User: What chemical problem does a binder face on the small subunit of exodeoxyribonuclease 7?

Reply: The site is helical, and it mixes nonpolar side chains with many charged ones, especially glutamates. A binder has to cover the greasy surface without stranding those charges away from water or a partner. The structures and outcomes discussed here are all computational predictions, not laboratory measurements.

User: Here is the target: MGKTKEDISFEEAMKQLEEMVDSLESGALGLEESLEAFEKGMSLVRVCQKKLEDAETKIAQLIETKEGRLVTESFRIGDES

And here is the starting design, an 83-residue minibinder: MKKAEKLEEEIKVFRPILNAAREFQEELRKIRRKGGSPGEIAPLLRPAVIALKIALRIMKVLQRLITLLEEEEEEEEEEEEEE

Predicted complex (target, then binder):
């Protein structure tokens, strides 16, 4: 375990989440254990959500830049004033 | 550009699913604080796990789309510098 929960990479968080979902679906866990596994799963989802929100912001900037650049260049090629 | 549009569409699907999982989490916590019985917890836990599973699948798609868009951005920058 070379990482803290907050330092877990997106891929590592996804692996742990996948393992927890498999355990929950297997039916091997008791009810209390299933509740605890679900809570840990939601914590992992929150870590992934933060990373996705950062990526979403970057992608939204890229989409706006490309859409603005394409529209401007299509209608105003050579007129960049 | 088409990949960016797919990313936006997948994010729109992801948010309601995540919100549903959070609502199930809150309801389960309320029931647990009140000393809820297995008969009260199990019916909510099943759909909560399904929502979590669906959220996991969407996050995998989002990760792949983000990676592909980042690779395209790097390629475009290299071409501009060479020209």
């Amino acid at each position: 375990m070379g990482k803290t929960k907050e330092d877990i990479s997106f891929e590592e968080a996804m692996k742990q989440l996948e393992e927890m979902v498999d355990s929950l679906e297997s039916g091997a866990l008791g009810l209390e254990e299933s509740l605890e596994a679900f809570e840990k799963g939601m914590s992992l989802v929150r870590v992934c959500q933060k990373k996705l929100e950062d990526a979403e912001t970057k992608i939204a900037q890229l989409i706006e830049t490309k859409e603005g650049r394409l529209v401007t260049e299509s209608f105003r090629i050579g007129d960049e004033s | 550009m088409k990949k960016a549009e797919k990313l936006e569409e997948e994010i729109k699907v992801f948010r309601p699913i995540l919100n549903a999982a959070r609502e199930f989490q809150e309801e389960l916590r309320k029931i647990r604080r009140k000393g809820g019985s297995p008969g009260e917890i199990a019916p909510l836990l099943r759909p909560a796990v399904i929502a979590l599973k669906i959220a996991l699948r969407i996050m995998k798609v989002l990760q792949r789309l983000i990676t592909l868009l980042e690779e395209e951005e790097e390629e475009e920058e290299e071409e501009e510098e060479e020209e």

What does the binder mutation E73L do?

Reply: The mutant is superior by the score and becomes the running best. The starting design, with glutamate at this position in its second helix, cannot be placed on the target with confidence. The mutant can, and its Leu73 rests against the target's Ile59, Leu62 and Ile63. Leucine plausibly helps by covering a nonpolar patch where a carboxylate would be costly to bury.

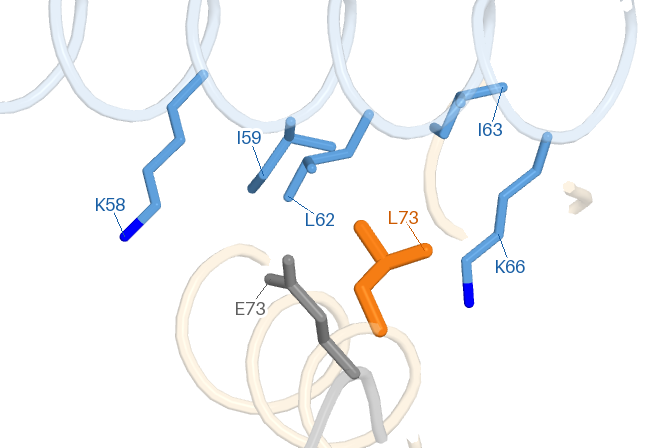
E73L near the target's Ile59, Leu62 and Ile63, with the old side chain in gray, the new one in orange and target residues in blue. Only one of the repeated predictions is pictured each time, with dashes for its possible hydrogen bonds; only those that persist from model to model count as bonds in the text.

User: What happens when A48P is added?

Reply: It is far inferior by the score, so alanine stays. The binder's Ala48, in the second helix, sits against the target's Phe38, whereas the proline mutant has no reliable placement. Proline lacks the backbone NH that a helix uses for hydrogen bonding, so it probably distorts the helix where it meets the target.

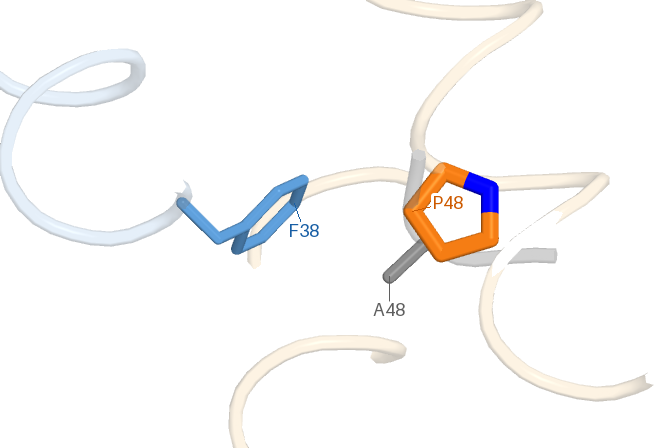
A48P beside the target's Phe38.

User: And L7V?

Reply: By the score, this mutant is inferior, and leucine is kept. Leu7, in the binder's first helix, leans on the target's Glu56, but valine makes no consistent contact. Elsewhere the binder's Arg22 gains a contact with the target's Met42, without making up the difference. Valine may be too short to reach, and it also favors a helix less than leucine does.

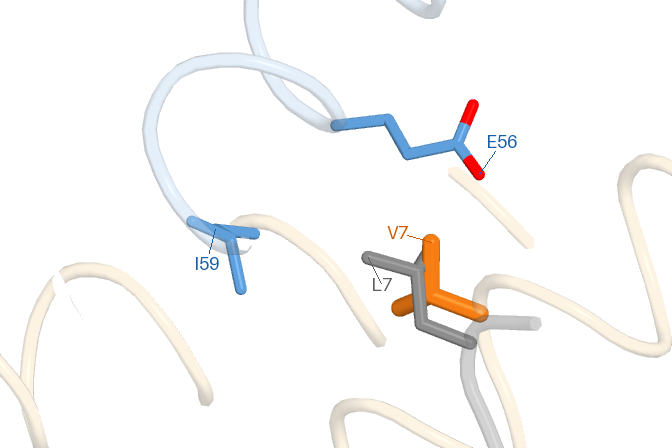
L7V with the target's Glu56 and Ile59.

User: How does Q63H fare?

Reply: Q63H is superior by the score and joins E73L in the running best. At this position in the binder's second helix, both glutamine and histidine lie against the target's Phe10. A flat imidazole ring might fit that aromatic neighbor well, but with the same partner before and after, the contacts do not explain the gain.

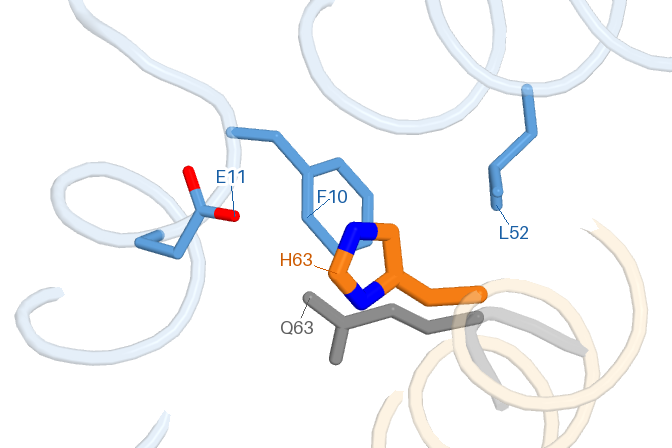
Q63H with the target's Phe10, Glu11 and Leu52.

User: What about F14Y?

Reply: The mutant is inferior by the score, so the binder keeps Phe14 in its first helix. Either ring packs against the target's Gln49, which leaves the cause unclear. Tyrosine's extra hydroxyl could be awkward to accommodate without a hydrogen-bonding partner, though that is a guess.

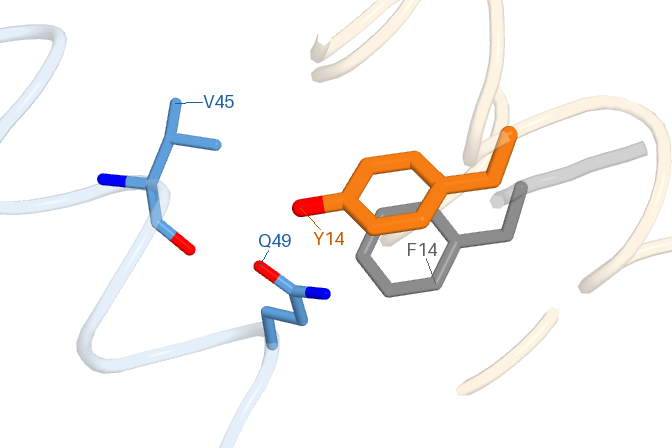
F14Y near the target's Val45 and Gln49.

User: What does H63K do?

Reply: It is about level by the score, and histidine stays. Lysine keeps the contact with the target's Phe10 and adds a salt bridge to its Glu11, for no net benefit. Since lysine does as well as histidine, a ring is apparently not required here, and whatever lifts histidine above glutamine remains unresolved.

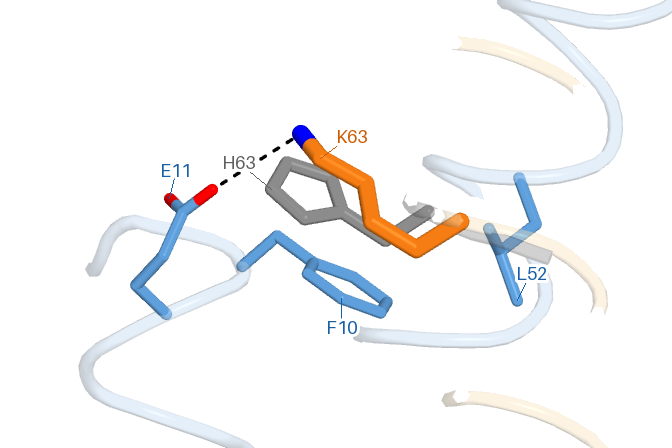
H63K with the target's Phe10 and Glu11.

User: How does K60R compare with the running best?

Reply: The two are roughly tied by the score, so Lys60 remains. From the binder's second helix, this lysine touches the target's Met14 and forms a salt bridge with its Glu18. Arginine keeps the bridge but loses the methionine contact. Either positive side chain seems able to serve the glutamate.

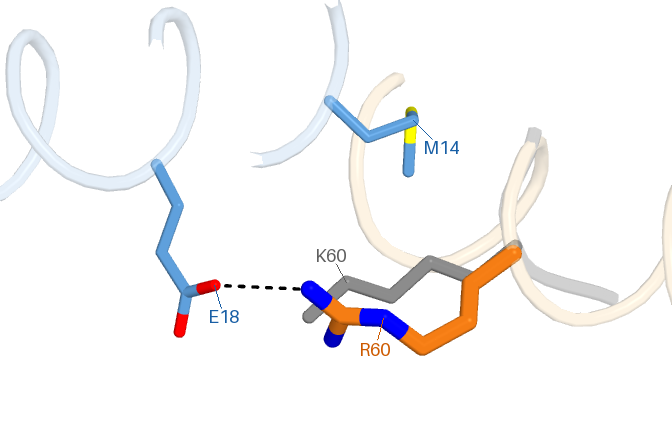
K60R with the target's Met14 and Glu18.

User: And M59L, one position along?

Reply: The score is essentially unchanged, and methionine is retained. The binder's Met59 nestles among the target's Met14, Val45, Cys48 and Leu52, while leucine touches Phe10 and Cys48. Nearby, the binder's His63 picks up the target's Glu11 and Met14, and the binder's Leu56 loses Met14. This greasy region appears to accept either nonpolar side chain by rearranging its packing.

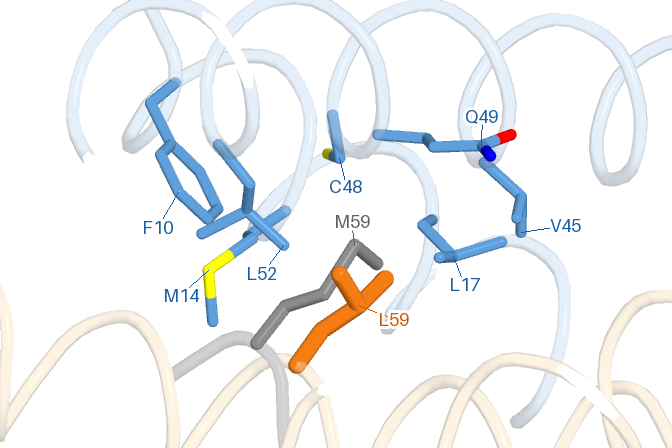
M59L among the target's Phe10, Met14, Val45, Cys48 and Leu52.

User: What comes of R22K?

Reply: It is comparable by the score and is not carried forward. Arg22, in the binder's first helix, only grazes the target's Met42 and Gln49. Lysine instead lies against the target's Arg46, bringing two positive charges close. The added packing and the repulsion may offset each other, or both may matter little.

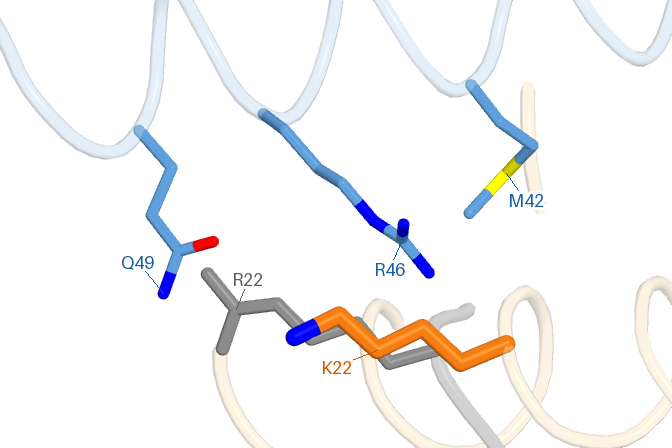
R22K with the target's Met42, Arg46 and Gln49.

User: What about E80Q?

Reply: This mutant is also about even by the score, so glutamate stays. Glu80, near the end of the binder's second helix, just brushes the target's Lys66, and glutamine has no lasting contact. A charge on the fringe of the interface probably contributes little in this design.

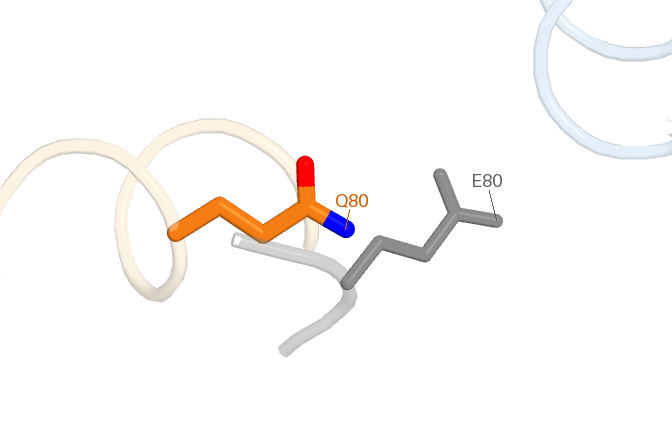
E80Q, with the old binder laid onto the new pose and no target residue close enough to draw.

User: How does I11V turn out?

Reply: There is no real difference by the score, and Ile11 is kept. This isoleucine in the binder's first helix rests on the target's Glu56, which the shorter valine only skims. Shortening appears easier to tolerate here than at the binder's Leu7, although both residues meet the same glutamate.

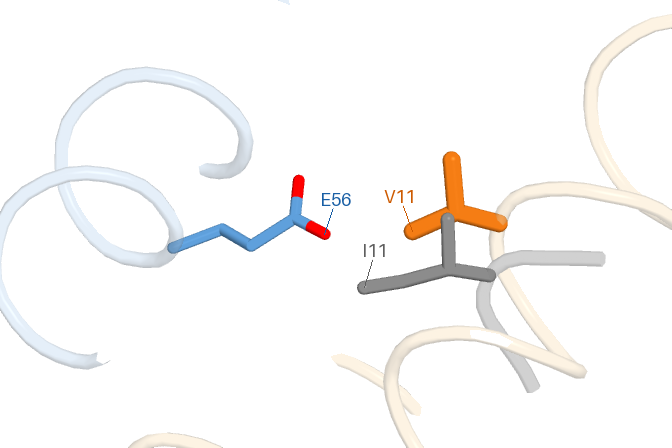
I11V beside the target's Glu56.

User: And Q25E?

Reply: Q25E is inferior by the score, so glutamine remains. Gln25, in the binder's first helix, packs against the target's Phe38, Glu39 and Met42 and hydrogen-bonds to Glu39. Glutamate keeps the Phe38 and Met42 contacts and forms a salt bridge with the target's Arg46, but loses Glu39 altogether. The likely problem is that a hydrogen-bond donor has become a negative charge beside another carboxylate, and the new bridge does not compensate.

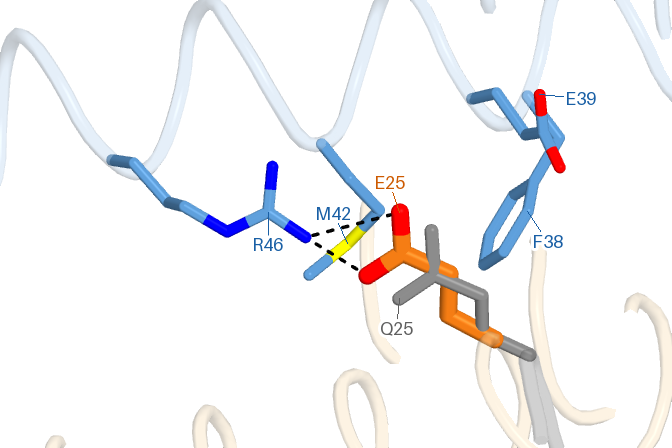
Q25E with the target's Phe38, Glu39, Met42 and Arg46.

User: What does A4G do?

Reply: By the score it is much the same, and alanine stays. Ala4, early in the binder's first helix, has only a glancing contact with the target's Ile63, and glycine has none that persists. Elsewhere, the binder's His63 gains a contact with the target's Glu11, while the binder's Glu76 loses one with the target's Lys66. This methyl group seems dispensable.

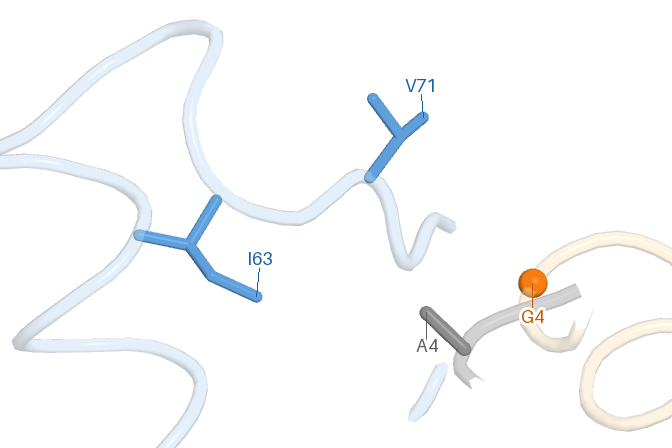
A4G near the target's Ile63 and Val71.

User: And Q25G?

Reply: That mutant is far inferior by the score and is set aside. Glycine removes the side chain that meets the target's Phe38, Glu39 and Met42, and the complex can no longer be modelled with confidence. Glutamate preserves part of that packing and suffers less, suggesting that both bulk and hydrogen bonding count here. Glycine may also loosen the helix.

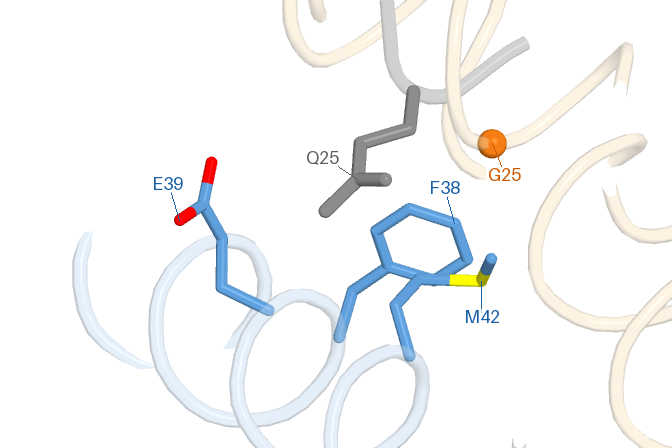
Q25G with the target's Phe38, Glu39 and Met42.

User: How does L62R fare?

Reply: It is superior by the score, making E73L/Q63H/L62R the running best. Leu62, in the binder's second helix, contacts the target's Leu52. Arginine keeps that contact and adds a hydrogen bond to the target's Gln49 and a salt bridge to its Glu56. The binder's Ile66 also gains a contact with Glu56, while its Leu18 loses one with Gln49. Arginine seems suited to this boundary, with a hydrocarbon stem for the leucine and a charged tip for the polar neighbors.

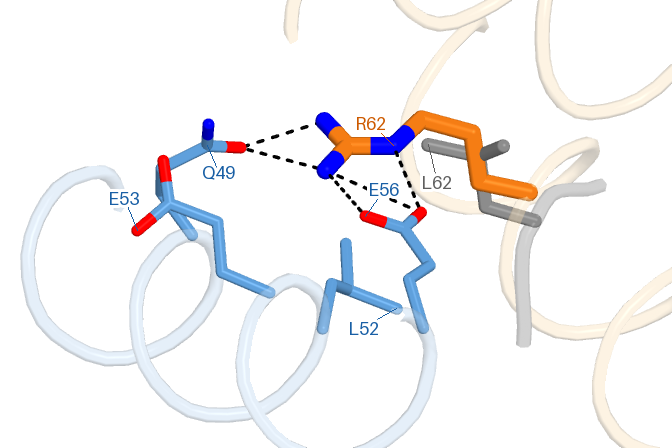
L62R with the target's Gln49, Leu52 and Glu56.

User: What about R62M?

Reply: The mutant is inferior by the score, so arginine is kept. Methionine still lies against the target's Leu52 but gives up both polar interactions. Contacts gained elsewhere, from the binder's Leu18 to the target's Gln49 and from its Lys60 to the target's Glu18, do not rescue it. Leucine and methionine both trail arginine, which points to the charged tip as the source of its advantage.

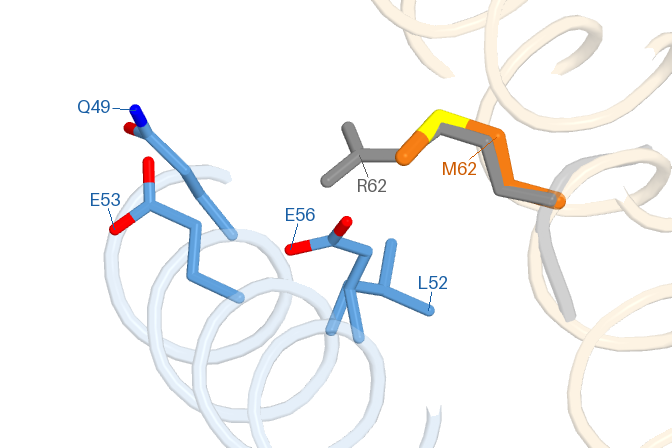
R62M with the target's Gln49, Leu52 and Glu56.

User: Which design is best overall?

Reply: E73L/Q63H/L62R, which is far superior to the start by the score and has a confidently predicted interface. In this final model Leu73 lies against the target's Leu62 and Lys66, and the binder's Glu80 forms salt bridges with the target's Lys66 and Arg69, so the contacts at that end have shifted.

Its sequence is: MKKAEKLEEEIKVFRPILNAAREFQEELRKIRRKGGSPGEIAPLLRPAVIALKIALRIMKVRHRLITLLEEELEEEEEEEEEE

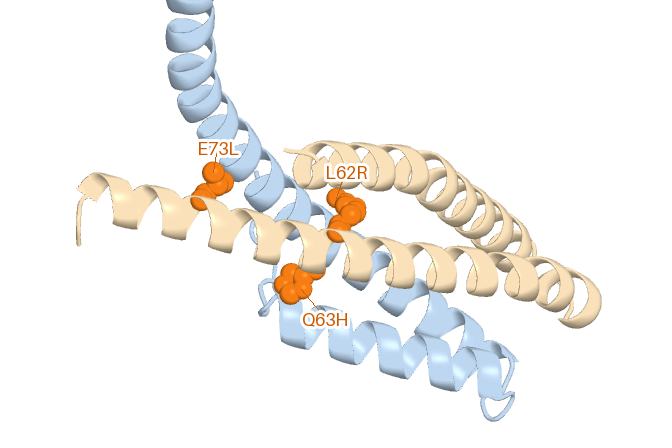
The whole final complex, with the target in pale blue, the binder in pale orange and the side chains that differ from the start as orange spheres.

User: So what does this target want from a binder?

Reply: The predictions favor a nonpolar stripe with matched polar groups along its edges. On the binder, that means leucine at 73 for the patch around the target's Leu62, methionine or leucine at 59 near its Cys48, and alanine at 48 against its Phe38. Leu7 and Phe14 are preferred to the replacements tried. The binder's Leu28, Ile41, Leu45, Leu52, Leu56 and Ile66 extend the modelled stripe, though no mutation tests them.

At the edges, the predictions favor binder Gln25 for the target's Glu39 and binder Arg62 for the target's Gln49, Leu52 and Glu56. Histidine or lysine at 63 suits the target's Phe10, and lysine or arginine at 60 serves its Glu18. Binder positions 4, 11, 22 and 80 tolerate the modest changes tried.

The predictions disfavor proline at 48, glycine or glutamate at 25, glutamate at 73, valine at 7, tyrosine at 14 and a nonpolar side chain at 62. An extra salt bridge does not by itself improve predicted binding, and it seems most useful when the existing packing and hydrogen bonds survive alongside it.